The target is a BadM/Rrf2 family transcriptional regulator.

Target sequence: MSYSLAYYQGIGVVILTAVKVERGIYDYVPSRQISEMLAIPLPTTVKILQTLNRAGILETKEGSKGGVRLAKHPDEITLLDVFTAIEADRPLFRMEYPSDLTGPIAQEAGRNVTLALHRSEQAMRDSLAAVTISSLYPREPQTEPDQD

Starting antibody Fv, with heavy (HC) and light (LC) chains each numbered sequentially: VH: QVQLVESGGGVVRPGRSLRLSCAASGFDFDIHAMNWVRQAPGKGLEWVAYINTKFTFKYYRDSVKGRFTISRDDSKNTLYLQMNSLRTEDTAVYYCARQPLSGDFDKPASPGFEVWGLGTTVTVSS VL: DIVMTQSPLSLSVTPGEPASISCRSSQSVLDMFGETSLDWYLQKPGHSPQLLIYLVSNRHSGVPDRFSGSGSGTEYTLKISRVEAEDVGVYYCMQSVLPRRTFGQGTKLEIK

The predicted pose of the binder on its target:
């Protein structure tokens, strides 16, 4: 089993942060309120925020008020970006066999299995890359660009 | 202390333009989302427009879309409302309002308008 | 847009007596994360509005504890346990669940 709850929780954190900031509810979302709204324990929430910050998905405001907002526009953040931040380079499939494979038939089968699993993982990653954070929640249209 | 002061109101004919300013002092303007709220004579409060800080998302009430433009100049600590194609129903006192930062750790954050200006009067009449 | 409907629109209260103001929304003001951004404001005669209650029931700094807010779903209430002369003015509820905020029509409170 390669999927972790932290990835699903991380997606929720990014969506919540995007919605609350974008809709003008908060300028920065405090970690305590993220923890309460998503029902994620505060220590776990802080770890997820730190991980997403290191990946350049979130940014923090230092000081007594603490909190996060998106570091990138939600159109520029994909489910793959969040996946890569949280799961890093951990492969979806573990492909280490308990015993040495010997002989030409066993080695050919091992290579074919490895190729098939790599293609499946790449298909999953391609699917996640096609989904932006901004596509996952309803947005109010904006009528005018920023001007002075 | 924390202050918001509107200016730029006046009396104009329909179809003309005005630019409202809201000068902010006593706080870090560039980290607060800002709003315009108006009140027609003898009427209730009516939200007009919103602008945040990063990415500069903007929202408007439907009756002003395409006519009004909210903007900010963080180097001058000033919020603006450019009002074009003014109509008689735009006659109101216009307030700027500051949204708070995130709340303290032991209190929920508020999305409300905790700081208001004194208002500036716009009268659109023939 | 979410329509906010207040009742009563006008209220005359003997000093020291309680007052209650209702605010009804045309749809739920509970957001997708379970937060209800429903505020109450007071505009005293000749003054700018001031925040009283935020997130349904939290008193803003400096607001006396005789003010309380409650409600859920589409029905919200502001209560004043003992009305004082300084409480005169127009009370507004506001939703900020959607980016386009809407106020109620206002409730004018007067002293008998």
């Amino acid at each position: 089993m390669s999927y972790s709850l932290a990835y699903y929780q991380g997606i929720g954190v990014v969506i919540l942060t995007a919605v609350k900031v974008e809709r003008g509810i908060y300028d920065y979302v405090p970690s305590r309120q993220i923890s309460e709204m998503l029902a994620i324990p505060l220590p776990t929430t802080v770890k997820i925020l730190q991980t997403l910050n290191r990946a350049g998905i979130l940014e923090t405001k230092e000081g007594s008020k603490g909190g996060v907002r998106l570091a990138k526009h939600p159109d520029e953040i994909t489910l793959l970006d969040v996946f890569t931040a949280i799961e890093a380079d951990r492969p979806l499939f573990r492909m280490e066999y308990p015993s040495d494979l010997t002989g030409p038939i066993a080695q050919e089968a091992g290579r074919n299995v490895t190729l098939a699993l790599h293609r499946s993982e790449q298909a999953m990653r391609d699917s996640l890359a096609a989904v932006t954070i901004s596509s996952l929640y309803p947005r109010e249209p904006q009528t005018e660009p920023d001007q002075d | 202390q924390v202050q918001l002061v509107e200016s730029g109101g006046g009396v104009v004919r329909p179809g003309r333009s005005l630019r409202l300013s809201c000068a902010a002092s006593g706080f870090d303007f560039d980290i607060h989302a800002m709003n315009w709220v108006r009140q027609a004579p003898g009427k209730g409060l009516e939200w007009v427009a919103y602008i945040n800080t990063k990415f500069t998302f903007k929202y408007y009430r439907d009756s002003v879309k395409g006519r009004f433009t909210i903007s900010r100049d963080d180097s001058k600590n000033t919020l603006y409302l450019q009002m074009n194609s003014l109509r008689t129903e735009d006659t109101a006192v216009y307030y700027c309002a500051r949204q708070p930062l995130s709340g303290d750790f032991d209190k929920p954050a508020s999305p409300g308008f905790e700081v208001w200006g004194l208002g500036t009067t716009v009268t659109v009449s023939s | 847009d979410i329509v906010m409907t207040q009742s009563p629109l006008s209220l005359s209260v003997t000093p020291g007596e309680p007052a209650s103001i209702s605010c009804r929304s045309s749809q739920s003001v509970l957001d997708m994360f379970g937060e209800t951004s429903l505020d109450w404001y007071l505009q005293k005669p000749g003054h700018s509005p001031q925040l009283l209650i935020y997130l349904v029931s939290n008193r803003h700094s400096g607001v006396p504890d005789r003010f309380s807010g409650s409600g859920s779903g589409t029905e919200y209430t502001l209560k004043i346990s003992r009305v004082e002369a300084e409480d005169v003015g127009v009370y507004y509820c506001m939703q900020s669940v959607l980016p386009r905020r809407t106020f109620g029509q206002g409730t004018k409170l007067e002293i008998k």

All structures and effects described here are computed, not measured, and real binding may differ.

## Design 1

HC N52→S in CDR-H2 accompanies HC S102→G in CDR-H3. The asparagine grazes target V21, and the serine grazes target Y28, P30, K65 and G66. The pair is predicted to strengthen binding, and this design becomes the incumbent, the basis for further changes. HC S52 makes no steady contact, while HC G102 forms a backbone-to-backbone hydrogen bond with target K65. Glycine's flexibility may permit that approach, though either change could contribute.

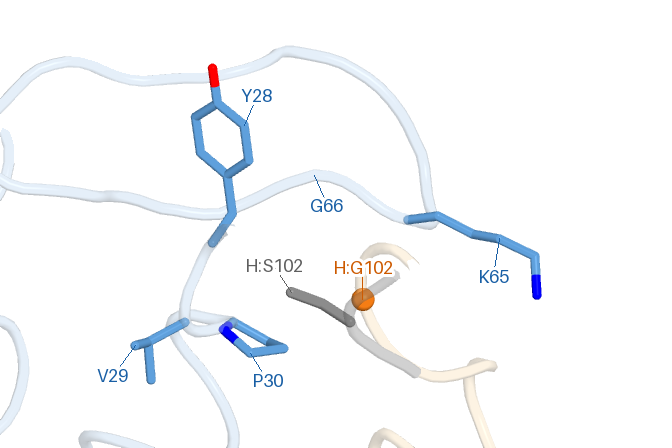
HC S102→G near target Y28, P30 and K65, with the old side chain gray, the new orange and the target blue. Each close-up shows one of several predicted models, with close polar atoms joined by dashes; a bond that most other predictions lack is treated as absent in the text.

## Design 2

LC D31→F and LC E35→S replace two CDR-L1 acids that form salt bridges with target K20. The glutamate also contacts target Y26 and M37. Predicted binding weakens sharply, and the incumbent stays. The variant cannot be placed reliably, but depriving the lysine of both charge partners is a plausible cause.

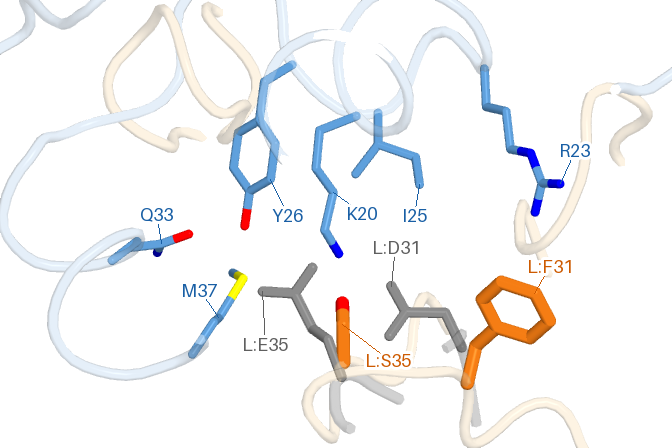
LC D31→F and LC E35→S overlaid on the incumbent's pose, near target K20, Y26 and M37.

## Design 3

In CDR-H3, HC D104→T replaces an acid paired with target K65, and HC P108→A a proline that brushes target Q33. These changes are predicted to weaken binding greatly and are dropped. No dependable pose emerges, so lost charge pairing and a looser loop are only conjectures.

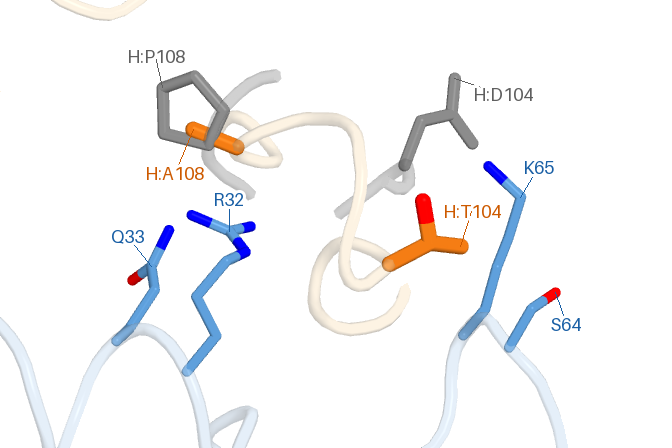
HC D104→T and HC P108→A overlaid on the incumbent's pose, near target Q33 and K65.

## Design 4

HC K54→H alters a CDR-H2 lysine that pairs with target E59 but also lies against the positive target R69. The change is predicted to strengthen binding greatly, giving a new incumbent. Histidine rests against target V21 and R69 and hydrogen-bonds to the backbone of target L70. Relief of charge repulsion and a better fit probably outweigh the loss of salt bridges here and between LC D31 and target K20.

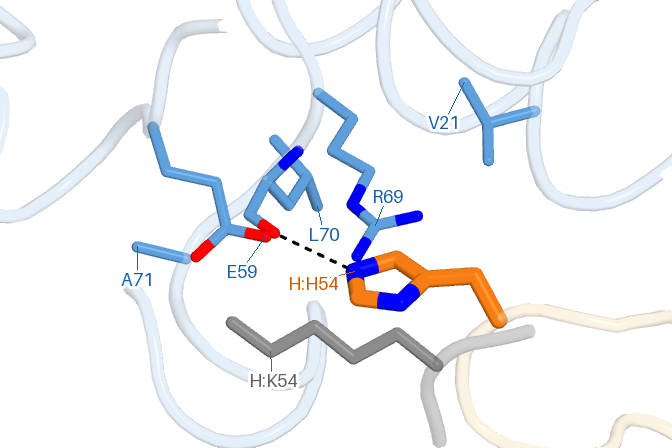
HC K54→H among target V21, E59, R69 and L70.

## Design 5

HC F55→D and HC K58→H both fall in CDR-H2. The phenylalanine nestles against target L70, K72, H73 and P74, and the lysine's backbone bonds to target Q142. Binding is predicted to weaken severely, and neither change is kept. The pose is uncertain, but a small, charged aspartate seems a poor substitute for a well-packed ring.

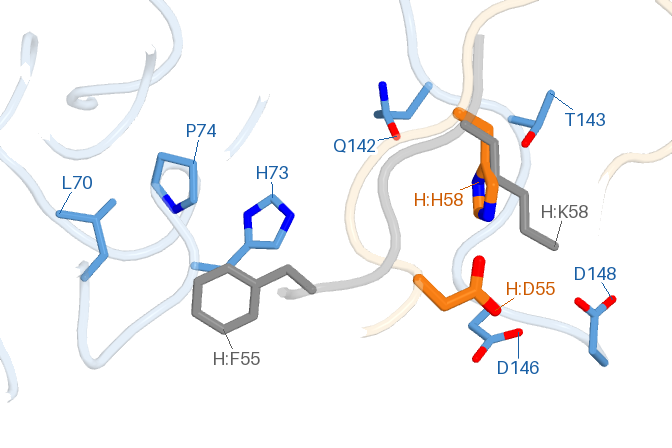
HC F55→D and HC K58→H overlaid on the incumbent's pose, near target H73, P74 and Q142.

## Design 6

HC H54→I replaces the histidine touching target V21, R69 and L70, while LC D31→Q replaces an acid that now lacks a steady contact. Together they weaken predicted binding, so the incumbent holds. Isoleucine retains only target R69, and glutamine skims target I25. The loss may reflect isoleucine's inability to make a side-chain hydrogen bond.

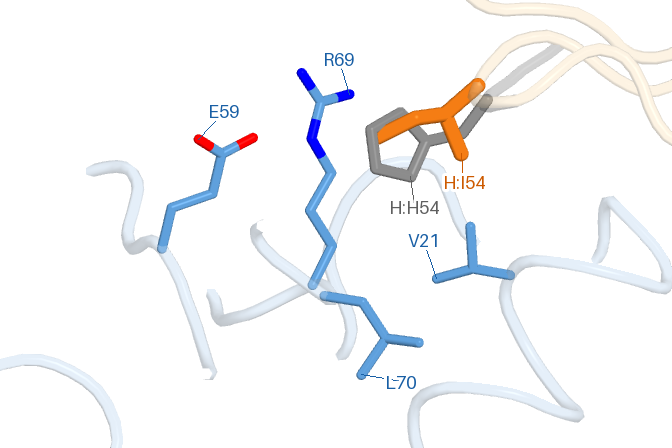
HC H54→I beside target V21, R69 and L70.

## Design 7

LC V97→S changes a CDR-L3 residue whose backbone hydrogen-bonds to target R23. Predicted binding is essentially unchanged, and valine stays. Serine makes the same bond, suggesting that the main chain matters more here than the side chain.

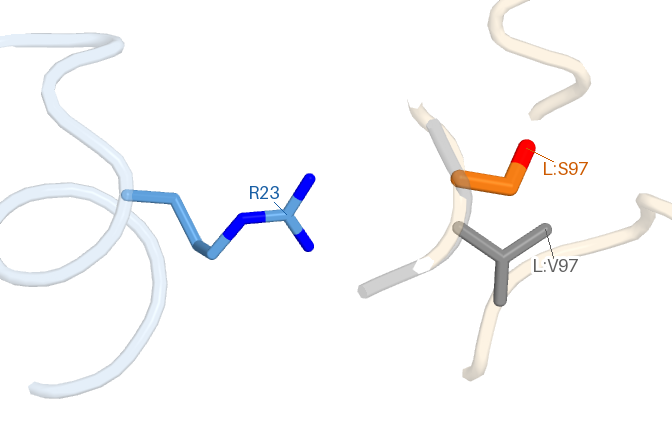
LC V97→S beside target R23.

## Design 8

HC K58→I replaces the lysine whose backbone bonds to target Q142, and LC L98→R a CDR-L3 leucine resting on target P138. The combination is predicted to weaken binding substantially and is discarded. Isoleucine keeps its bond and adds one to target T143, but arginine hardly reaches target E140. The binder shifts, and HC Y50 loses hydrogen bonds to the target backbone at E22 and R23. Those losses and the missing leucine packing may outweigh the gains.

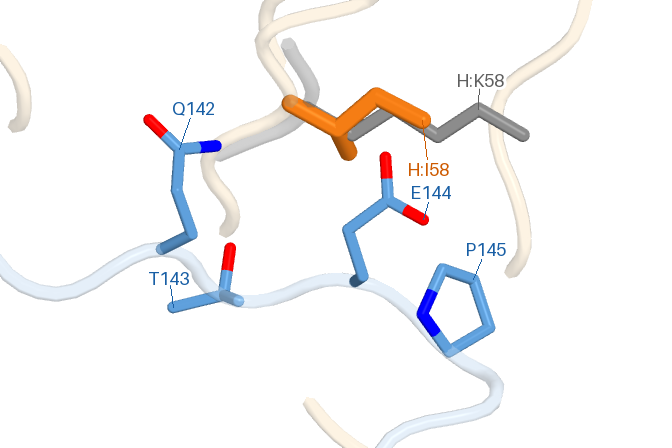
HC K58→I near target Q142 and T143, with the incumbent overlaid on the new pose.

## Design 9

HC G102→V replaces the glycine now bonded to the backbone of target I25. LC F33→L replaces a CDR-L1 ring touching target L16, V19 and K20. Predicted binding weakens, leaving the incumbent in place. Both new residues preserve those contacts, and valine adds target Y26, so the local contacts do not explain the result. Elsewhere, HC Y59 loses target Q142 and LC L98 loses target P138.

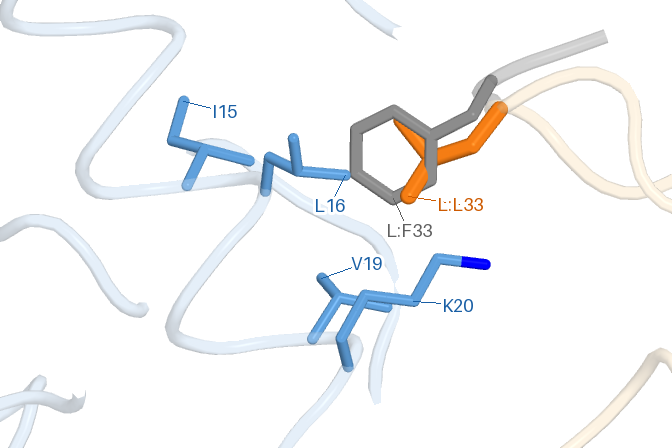
LC F33→L against target L16, V19 and K20.

## Design 10

HC F105→P removes a CDR-H3 ring lying against target Q33 and E36, while LC S37→Y enlarges a CDR-L1 residue with no steady contact. The pair is predicted to strengthen binding, and this design becomes the incumbent. Proline has no lasting target contact, but tyrosine hydrogen-bonds to target K20 and leans on target I25. The LC D31 salt bridge also returns. Tyrosine may fill a gap while proline stiffens its loop, though their effects cannot be separated.

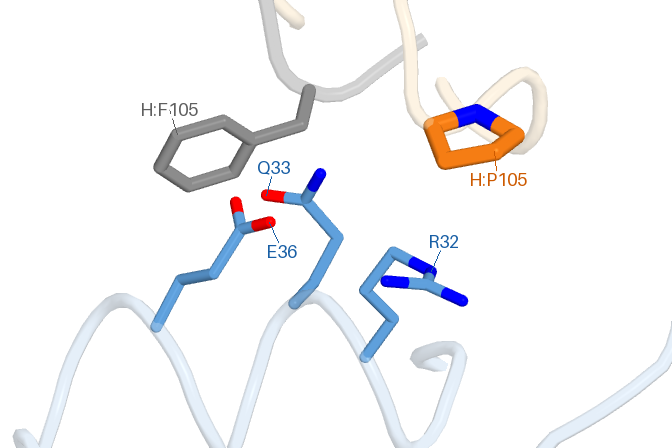
HC F105→P near target R32, Q33 and E36.

## Design 11

HC Y50→N shortens a CDR-H2 tyrosine that hydrogen-bonds to the target backbone at E22, R23 and G24. HC G102→L replaces the glycine bonded to target I25. Binding is expected to weaken, and both are set aside. Asparagine makes no steady contact, probably for lack of reach, while leucine trades the backbone bond for packing against target Y26.

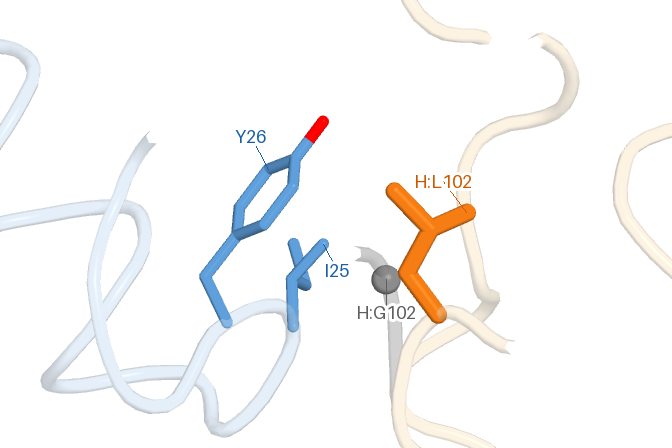
HC G102→L beside target I25 and Y26.

## Design 12

HC G102→L is now paired with HC L101→D, which replaces a CDR-H3 leucine touching target Y26 and D27. These changes weaken predicted binding and are not retained. Aspartate forms a salt bridge with target K65, and the new leucine contacts target I25, Y26 and D27 without glycine's backbone bond. The added charge pair apparently cannot repay the disruption.

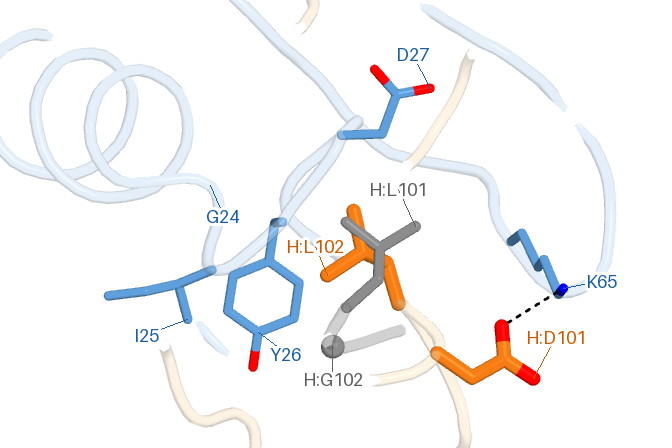
HC L101→D and HC G102→L near target I25, Y26, D27 and K65.

## Design 13

LC F33→Q replaces the ring that now sits among target I15, L16, V19 and L38. The change is predicted to weaken binding, so phenylalanine remains. Glutamine instead hydrogen-bonds to target K20 and touches target M37. A polar amide is probably ill suited to covering the hydrophobic helical patch.

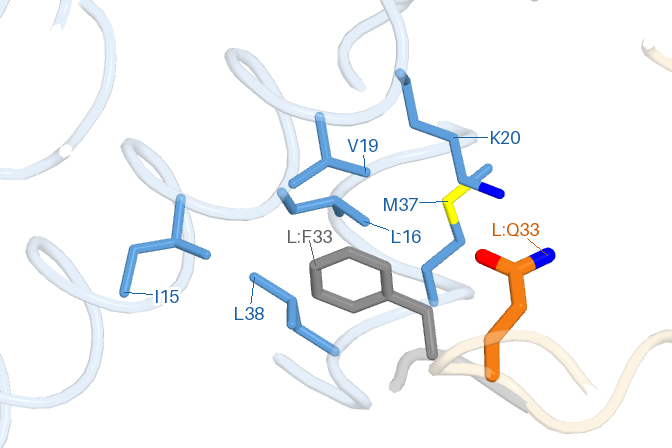
LC F33→Q among target I15, L16, V19, K20, M37 and L38.

## Design 14

HC Q99→R alters a CDR-H3 glutamine that hydrogen-bonds to the backbone of target R23. Modelled binding weakens, and the incumbent stands. Arginine loses the bond and only brushes that residue, perhaps because a longer, positive side chain fits poorly beside another arginine.

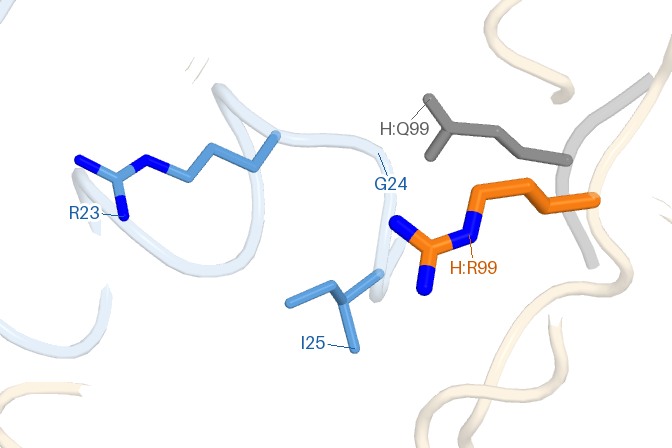
HC Q99→R near target R23, G24 and I25.

## Design 15

HC I31→H changes a CDR-H1 residue touching target D27, and LC L98→D changes the leucine on target P138. The pair is predicted to weaken binding and is dropped. Histidine only grazes target D27 and K61, and aspartate grazes target R23. Lost nonpolar packing at either site could be responsible.

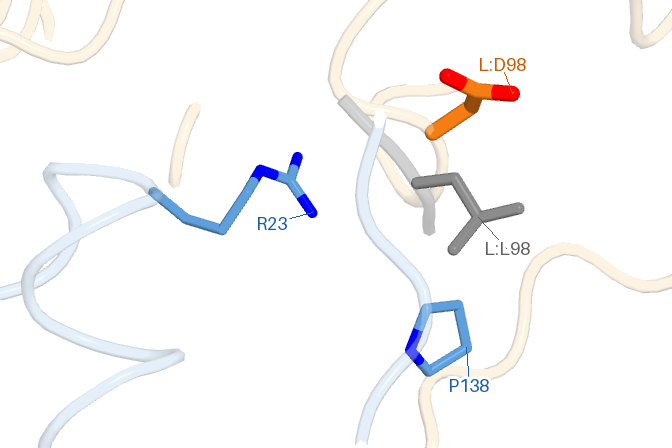
LC L98→D near target R23 and P138.

## Design 16

HC G103→D replaces a CDR-H3 glycine lightly touching target Y26, P30 and S64. LC Y37→F removes the hydroxyl bonded to target K20. Predicted binding stays about level, and the incumbent is retained. Aspartate finds no steady partner, while phenylalanine still meets target I25. The hydroxyl seems dispensable, possibly because LC E35 now pairs with target K20.

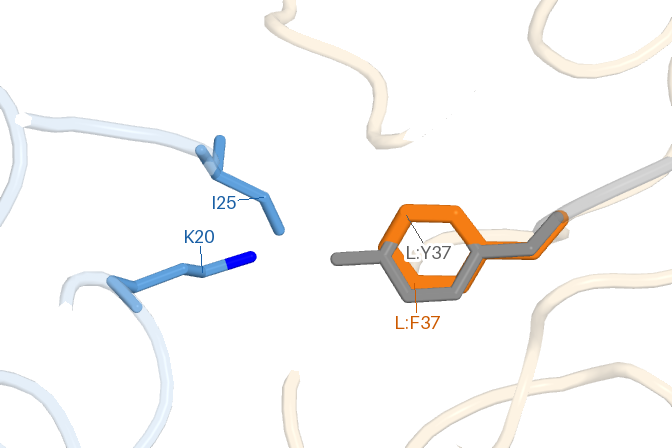
LC Y37→F beside target K20 and I25.

## What the predictions favor

Design 10 ranks best, with predicted binding far stronger than the start's. It carries HC N52→S, HC K54→H, HC S102→G, HC F105→P and LC S37→Y.

Final sequence: VH: QVQLVESGGGVVRPGRSLRLSCAASGFDFDIHAMNWVRQAPGKGLEWVAYISTHFTFKYYRDSVKGRFTISRDDSKNTLYLQMNSLRTEDTAVYYCARQPLGGDPDKPASPGFEVWGLGTTVTVSS VL: DIVMTQSPLSLSVTPGEPASISCRSSQSVLDMFGETYLDWYLQKPGHSPQLLIYLVSNRHSGVPDRFSGSGSGTEYTLKISRVEAEDVGVYYCMQSVLPRRTFGQGTKLEIK

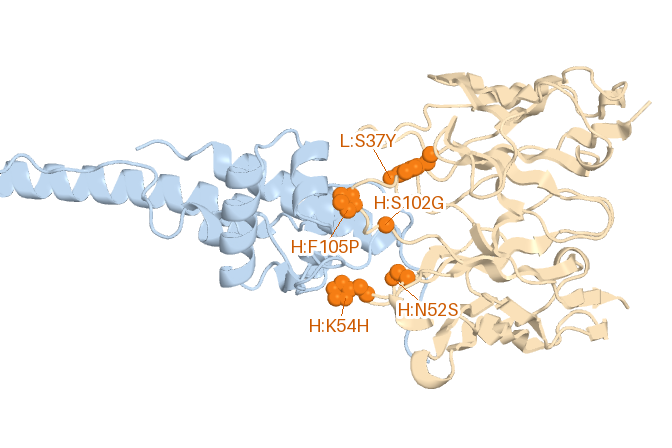
The final complex, with the target pale blue, the binder pale orange and side chains that differ from the start as orange spheres.

Single changes give the clearest guidance. The predictions favor histidine over lysine at HC 54 beside target R69, phenylalanine at LC 33 on the hydrophobic helical patch, and glutamine at HC 99 against the backbone of target R23.

Paired changes suggest, less firmly, aromatic rings at HC 55 and LC 37, nonpolar side chains at HC 31, HC 101 and LC 98, and an acid near target K20. HC Y50 and HC G102 appear suited to hydrogen bonding along the target backbone from E22 to I25. The predictions disfavor enlarging that glycine, changing HC D104 and HC P108 together, placing positive charge beside target R23 or R69, and exchanging well-packed hydrophobic residues for polar or charged ones.